Side-chain swaps in a minibinder against a Calditrichota transcriptional repressor

The target was a transcriptional repressor from Calditrichota, possibly a single domain of it: MERVMEKKPRDSEMNRLDEFINELRQKGLNVTYQRLLIFKHLMKTKNHPTAEEIYREVIQEYPSLSMATVYKILETLTQHNLIAKVNPLHGEARYDGDPRPHHHLVCVSCKKIVDVPENGLNHLPLPEVANFKVMGYRVQFEGLCDECAGKTEPERPALDTEVTFCGKAPEEVKRPN

The starting binder had 63 residues: MNYKHFKNEKELKEAEEEAKEIVEKYPGLSEKERRDAISVALILLALGLDAEEYVRRLEEKLQ

Modelled complex:
Amino acid sequence: MERVMEKKPRDSEMNRLDEFINELRQKGLNVTYQRLLIFKHLMKTKNHPTAEEIYREVIQEYPSLSMATVYKILETLTQHNLIAKVNPLHGEARYDGDPRPHHHLVCVSCKKIVDVPENGLNHLPLPEVANFKVMGYRVQFEGLCDECAGKTEPERPALDTEVTFCGKAPEEVKRPN
Amino acid sequence: MNYKHFKNEKELKEAEEEAKEIVEKYPGLSEKERRDAISVALILLALGLDAEEYVRRLEEKLQ
């Protein structure tokens, strides 16, 4: 019995693109090349790019595209749940072509973001707070990616990975560098 | 998987014309469907995928 054969990327890529096109239509959004192009780049990467990183990749294929247009497209796609926006505690917003809720590992050195594989974290009870509509939560684990762990790290304090965000959720001042 | 992309505005414009020509072969699309199909054909050309097969199936499905 042969080993499991690798899936052909073409079929999976077409299925995701077809789903995206159908969702644009269902939500009453125009199917434009610029939206398709941005989604194409997001579905090919797992690196959670920033808007500027998306822009740099996309202008290689569409040189007249403006940064303002990229932001506008990303905002529209996020608002309609066609992509996900990832907001780390420190740094710029990043984007994920998979709109489903999931949690992240953040490298404290290089700021790389990695998706947390399947976990039981999606069932935490939401707090009830007066005059506030709680819509969800995300857990971010902070640590070091393999590349950064292989280097001498600065003298930052180690983070306690068992610590919840309850002590830091309300507006803690971001660390100076 | 090999992936095509357009290096400059000339290549982009040539691909846009190719996408339009493909969609014109299938007159059963409304004006909005035609504009959308041109955008999809263009992205398929950039991916090295069969844009004409997509448009043909789209017209068939709508009939």

The target site was mostly helical. Its nonpolar surface included Met14, Leu17, Ile21, Val31, Tyr33, Leu36 and Leu37, accompanied by charged residues such as Glu13, Asp18, Arg25, Lys40 and Glu61. The binder met it mainly through its second helix. All structures and binding effects described here were computed, and none was measured. Each variant was compared with the current lead, the best design up to that point, and every swap refers to the binder.

Variant 1 combined Tyr3→Trp, Phe6→Tyr and Ala46→Gln, and seemed to do nothing to predicted binding. Gln46 gained a hydrogen bond to target Tyr33, but loop position 3 lost its hold on target Lys40 and Glu61, and binder Ile43 also left that lysine. Position 6 stayed marginal. Gains and losses may have cancelled, and the start remained the current lead.

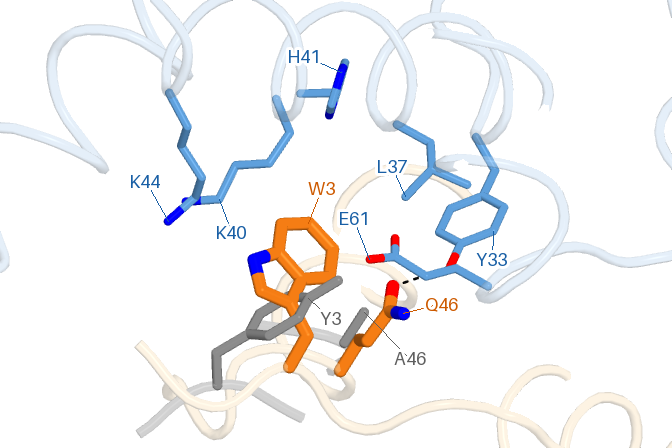
Tyr3→Trp and Ala46→Gln near target Tyr33, Lys40 and Glu61, with old side chains gray, new ones orange and target residues blue. Each close-up shows one of several predicted models, with close polar atoms joined by dashes; only those that persist from model to model count as bonds in the text.

In variant 2, Leu12→Ala, Ile43→Gln and Leu49→Ala made predicted binding no different. The alanines gave up packing against target Tyr62, Arg10 and Met14. Ile43 had rested against target Tyr33, Leu36, Leu37 and Lys40, whereas glutamine hydrogen-bonded to the target backbone at Val31 and Tyr33. The binder adopted a different pose, which perhaps compensated. The swaps were not kept.

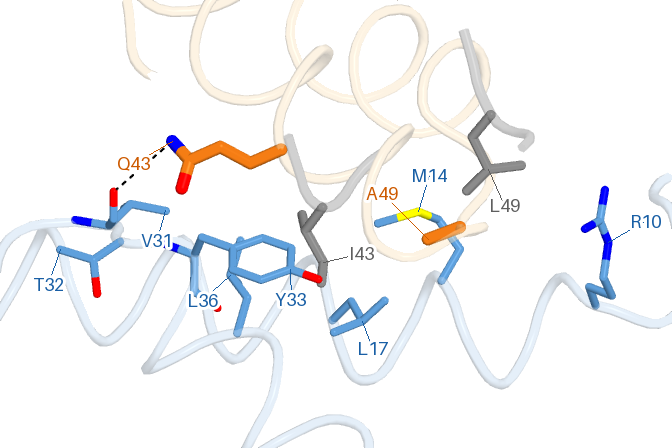
Ile43→Gln and Leu49→Ala with target Met14, Val31 and Tyr33.

What His5→Ile, Lys32→Glu and Asp36→Glu did in variant 3, basically, was leave modelled binding as it was. Glu36 preserved aspartate's salt bridge to target Arg25, suggesting room for a longer acid, and Ile5 touched target Glu61 as histidine had. Binder Tyr3 and Ser39 lost hydrogen bonding at no evident net cost. The current lead stood.

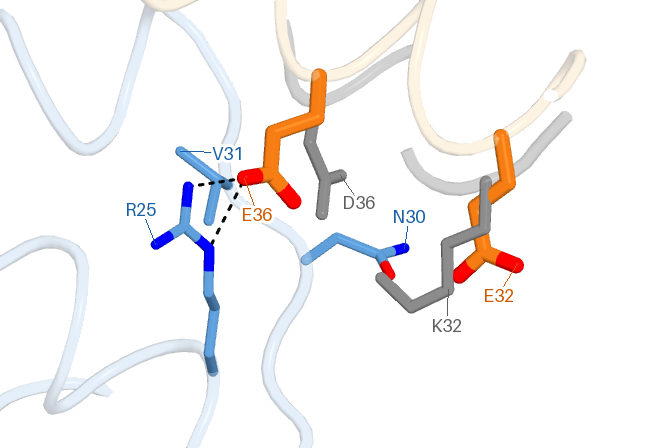
Asp36→Glu and Lys32→Glu with target Arg25, Asn30 and Val31.

For variant 4, Tyr3→Ile with Leu47→Met, the predicted effect was strongly favorable. Ile3 gave up tyrosine's contacts with target Lys40 and Glu61, while Met47, on the second helix, lay against that lysine just as leucine had. Flexible methionine may have fitted better, but the contacts did not explain so large a gain, and neither swap was tested alone. This became the current lead.

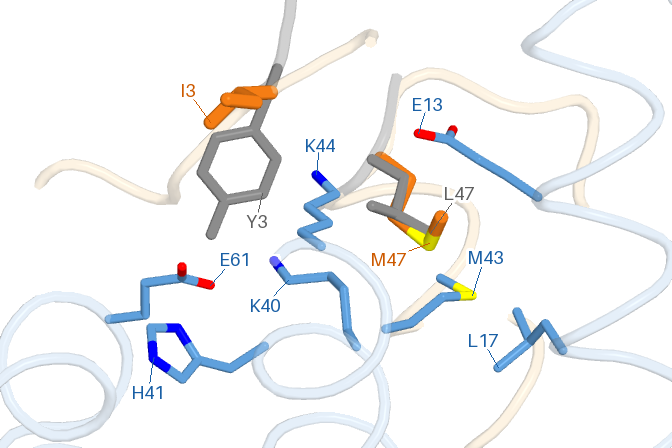
Tyr3→Ile and Leu47→Met with target Glu13, Lys40 and Glu61.

Variant 5, Ser39→Ile with Val40→Tyr, seemed to hurt predicted binding badly and was dropped. Ser39 had hydrogen-bonded to the target backbone at Val31 and Tyr33, and Val40 had nestled against target Ile21 and Leu36. The variant could not be placed reliably. Isoleucine has no hydroxyl, and both replacements were probably too bulky for such a close approach.

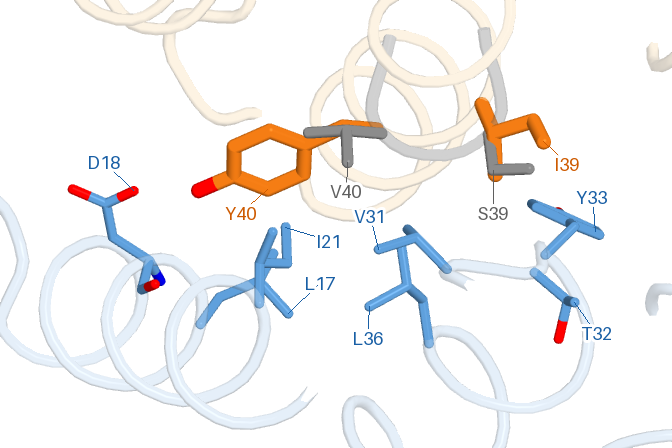
Ser39→Ile and Val40→Tyr with target Ile21, Val31 and Tyr33.

In variant 6, Ile3→Glu, Leu12→Ile and Met47→Asp made predicted binding much weaker and were discarded. Position 3 still lacked a partner, and position 12 still touched target Tyr62. Asp47 formed a salt bridge with target Lys40 but also sat near target Glu13, and the pose shifted. Repulsion between the acids may have outweighed the new bridge.

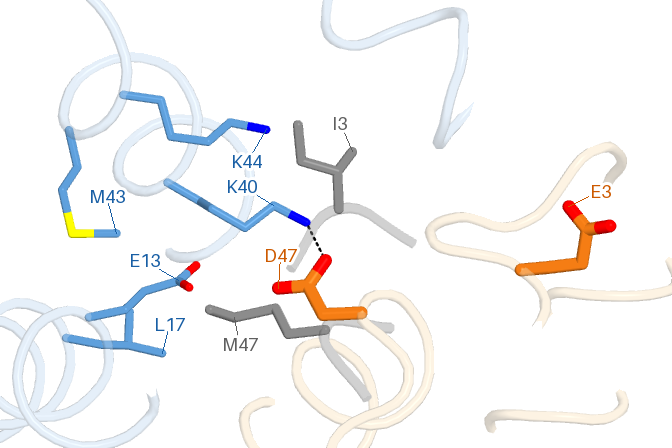
Met47→Asp and Ile3→Glu with target Glu13, Lys40 and Lys44.

What Asp36→Glu, Leu42→Asp and Ile43→Pro did in variant 7 was sharply reduce expected binding. No trustworthy pose emerged, and the current lead stayed. Leu42 and Ile43 had both covered target Tyr33. Since Glu36 had been tolerated earlier, the likelier causes were a charge against nonpolar surface and a proline, which interrupts a helix's backbone hydrogen bonds.

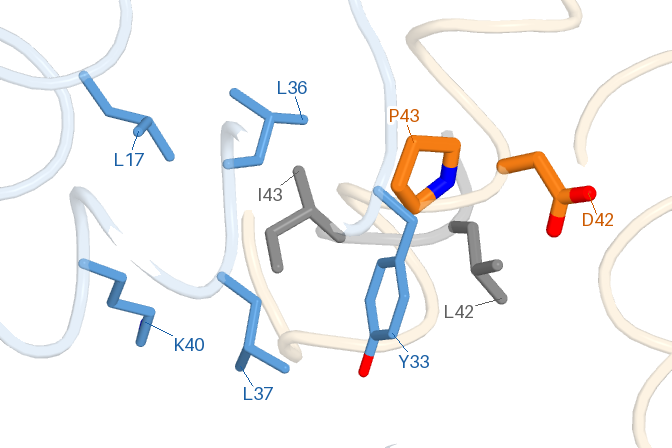
Ile43→Pro and Leu42→Asp with target Tyr33, Leu36 and Leu37.

For variant 8, Leu42→Tyr with Tyr54→Glu, the computed effect was strongly unfavorable, and neither was kept. Leu42 had leaned on target Tyr33, while Tyr54, on the third helix, had touched target Met14 and hydrogen-bonded to target Arg25. Crowding at 42 or loss of the ring at 54 could have been responsible, but there was no dependable pose to judge from.

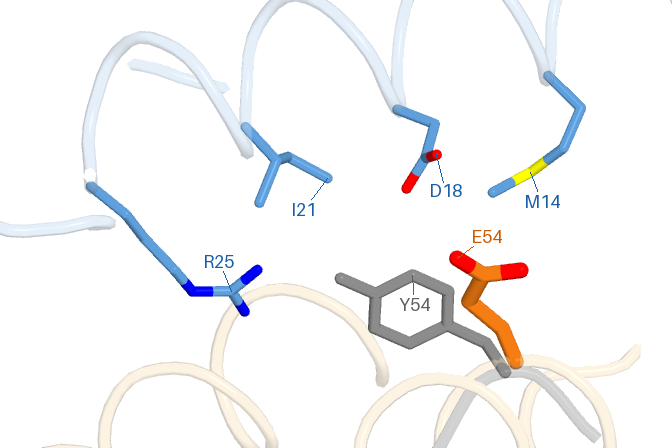
Tyr54→Glu, laid onto the earlier design's pose, with target Met14, Asp18 and Arg25.

Variant 9 carried Lys4→Gln, Ser39→Asp and Leu44→Val, which seemed to hurt greatly in the prediction and were set aside. Asp39 kept serine's hydrogen bond to the backbone of target Tyr33 but lost that to Val31, plausibly because a carboxylate cannot donate one. The smaller Val44 still reached target Met14, and position 4 stayed peripheral. Position 39 was thus the main suspect, though untested alone.

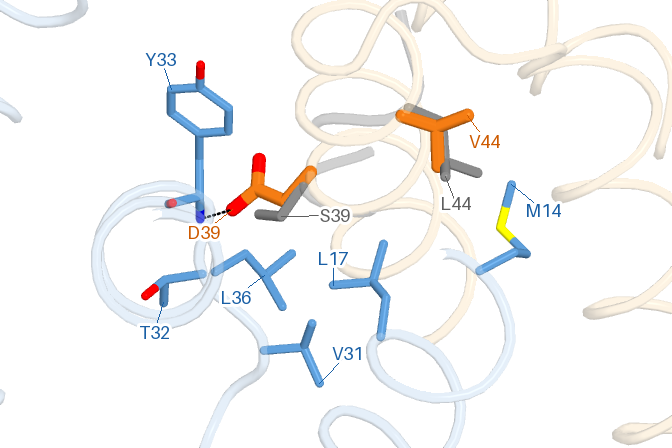
Ser39→Asp and Leu44→Val with target Met14, Val31 and Tyr33.

In variant 10, Ile22→Ala, Asp36→Glu and Ile43→Leu made modelled binding far weaker, leaving the current lead in place. The contacts did not explain this: Glu36 gained a salt bridge to target Arg25, and Leu43 kept isoleucine's partners while adding target Leu17. Position 22, on the first helix, had no lasting target contact, so shortening it may have disturbed the binder's own fold.

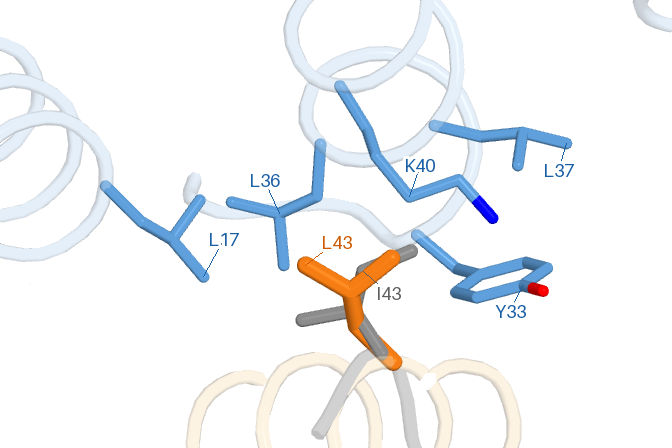
Ile43→Leu with target Leu17, Tyr33, Leu36 and Leu37.

What Ile3→Tyr, Lys4→Arg and Ala46→Asn did in variant 11 was boost predicted binding. Ala46 had only grazed target Tyr33, whereas Asn46 hydrogen-bonded to target Lys40 and Glu61. An amide both accepts and donates, which probably suited that oppositely charged pair. Neither Tyr3 nor Arg4 held the target steadily, but nearby binder Phe6 settled onto target Tyr33, so the loop may have contributed. All three swaps entered the current lead.

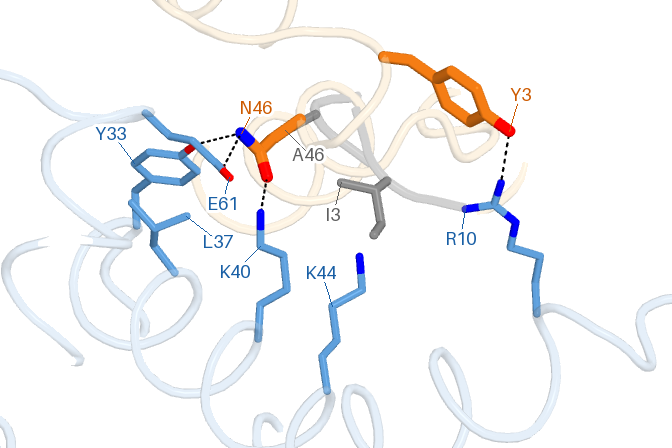
Ala46→Asn and Ile3→Tyr with target Tyr33, Lys40 and Glu61.

Variant 12, with Phe6→Lys, Lys32→Gly and Asp36→Trp, seemed to damage computed binding severely and was dropped. Lys6 lost the ring's contact with target Tyr33. Trp36 lay against target Ile21, Arg25 and Val31 in a different pose, without aspartate's salt bridge. Those losses probably mattered, and glycine may also have loosened the second helix.

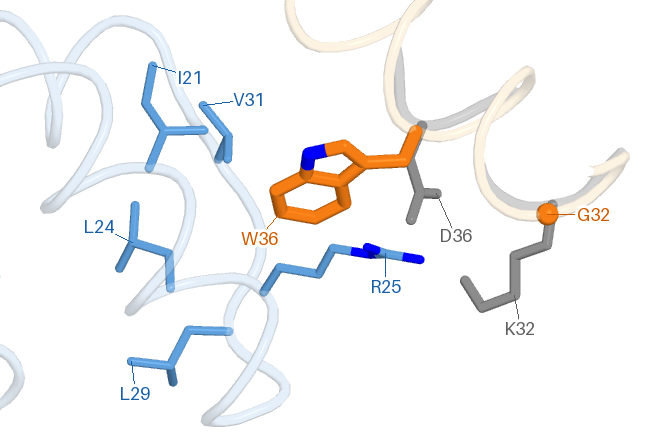
Asp36→Trp and Lys32→Gly with target Ile21, Arg25 and Val31, the old binder laid onto the new pose.

In variant 13, Leu44→Tyr, Leu49→Trp and Leu58→Glu made predicted binding stronger. Tyr44 stayed against target Met14 and added a hydrogen bond to target Asp18. Loop residue 49 exchanged target Arg10 for Glu13, Met14 and Leu17. Position 58, previously unengaged, formed a salt bridge with target Arg25, and binder Tyr54 left target Met14 and bonded to that arginine. The larger rings plausibly covered the nonpolar patch more fully. This became the current lead.

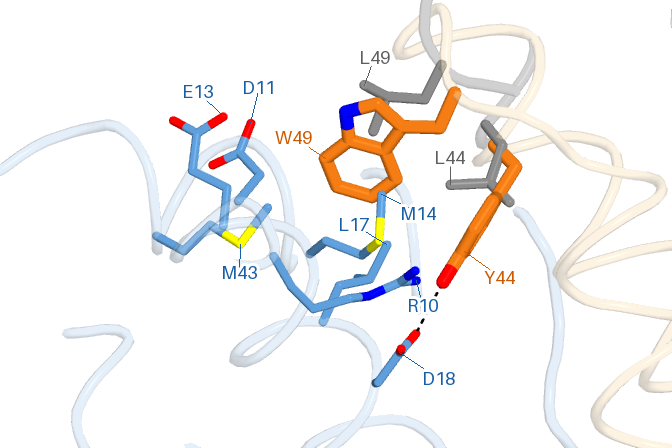
Leu49→Trp and Leu44→Tyr with target Glu13, Met14, Leu17 and Asp18.

For variant 14, Met1→Ser with Glu58→Leu, the predicted effect was essentially null, and the current lead was retained. Position 1 had no stable partner either way. Restoring Leu58 removed the salt bridge to target Arg25, and binder Ile43 slipped off target Lys40. The bridge therefore looked dispensable, suggesting that the preceding gain owed more to the aromatic swaps.

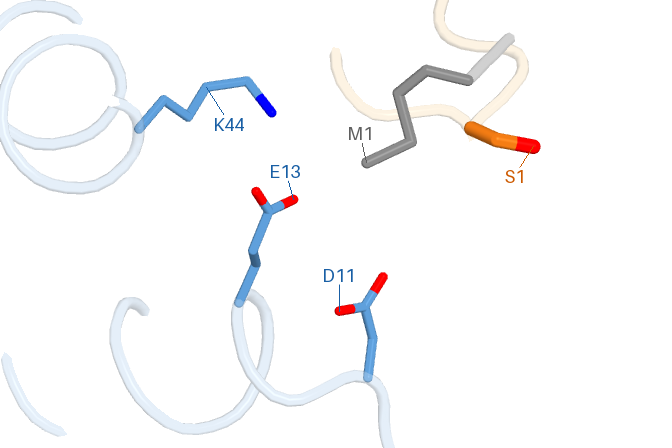
Met1→Ser with target Asp11, Glu13 and Lys44.

Variant 15 combined Glu9→Leu, Leu12→Trp and Val40→Trp, which seemed to hurt modelled binding heavily and were not kept. On the first helix, Glu9 had hydrogen-bonded to target Ser64 and Leu12 had touched target Tyr62, while Val40 on the second had met target Ile21. No convincing placement was found. Leucine cannot replace those hydrogen bonds, and tryptophan at 40, like tyrosine earlier, may have been too large.

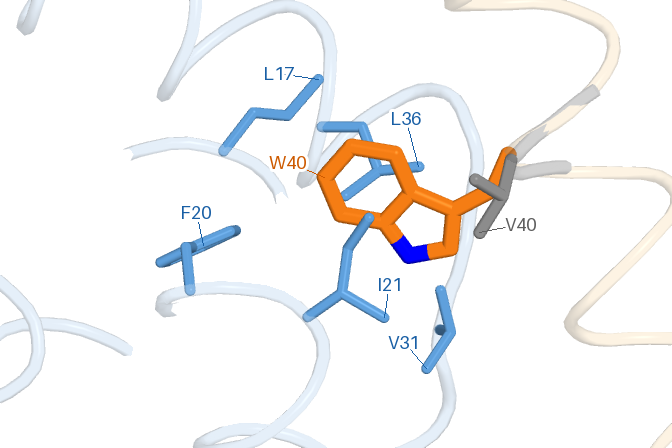
Val40→Trp, laid onto the earlier design's pose, with target Leu17, Ile21 and Leu36.

In variant 16, Tyr3→Phe, Asn8→Ser and Tyr54→Trp made no real difference to expected binding, so the current lead stood. Phe3 lost tyrosine's hydrogen bond and packing with target Lys44, Ser8 lost a glancing contact with target Pro63, and Trp54 merely brushed target Arg25 where tyrosine had bonded. These polar contacts probably added little, perhaps because water could replace them.

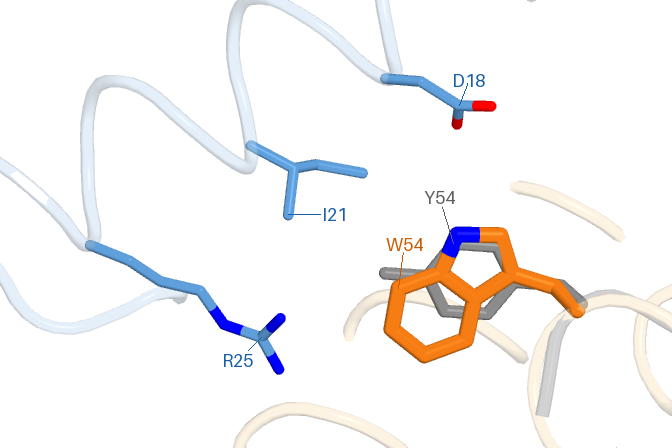
Tyr54→Trp with target Asp18, Ile21 and Arg25.

What Ile43→Val and Tyr44→Glu did in variant 17 was reduce predicted binding, and both were discarded. Val43 kept target Tyr33 and Leu36 but no longer reached Leu17, Leu37 or Lys40. Glu44 traded target Met14 and Asp18 for a salt bridge with Arg10, and binder Trp49 lost target Leu17. New contacts elsewhere, including those from the binder's opening loop to target Glu61, apparently did not repay the lost central packing.

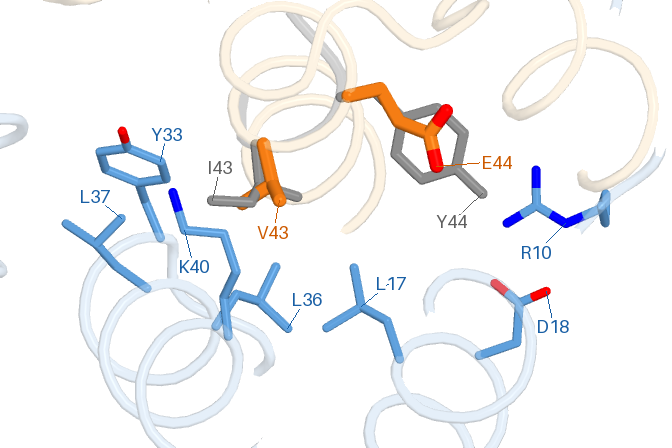
Ile43→Val and Tyr44→Glu with target Arg10, Asp18, Tyr33 and Leu36.

The best design overall was variant 13, predicted to bind far better than the start, with a confidently modelled interface. It carried Lys4→Arg, Leu44→Tyr, Ala46→Asn, Leu47→Met, Leu49→Trp and Leu58→Glu, position 3 having returned to tyrosine.

Its sequence was: MNYRHFKNEKELKEAEEEAKEIVEKYPGLSEKERRDAISVALIYLNMGWDAEEYVRREEEKLQ

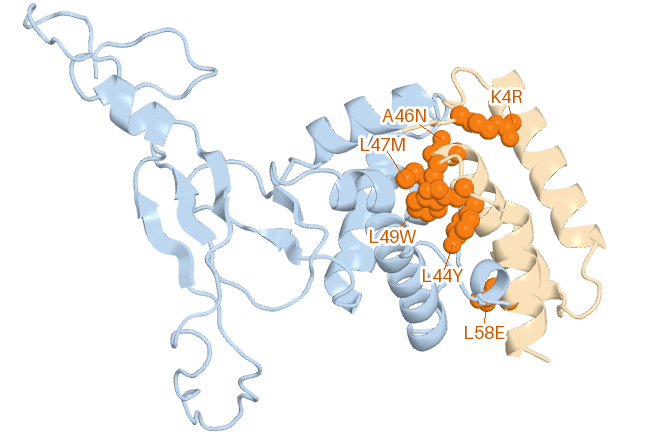
The whole final complex, with the target pale blue, the binder pale orange and side chains that differ from the start as orange spheres.

Because swaps always came in groups, the preferences at single positions remained inferences. The predictions favored a second helix with an acid at 36 facing target Arg25, a small hydrogen-bond donor at 39 for the target backbone, and a compact nonpolar residue at 40 against target Ile21. Leucine at 42 and isoleucine at 43 covered the surface around target Tyr33, while binder Glu9 and Leu12 met the target loop at Ser64 and Tyr62.

Around that core, the favored designs had aromatic rings at 44 and 49 over target Met14, an asparagine at 46 linking target Lys40 and Glu61, and methionine at 47. The polar contacts at 3, 54 and 58 appeared optional. The predictions disfavored variants with bulk at 39 or 40, acids at 39, 42, 44, 47 or 54, or proline or glycine in the second helix. A new salt bridge was no assurance of better predicted binding, particularly when it cost nonpolar packing or brought like charges together.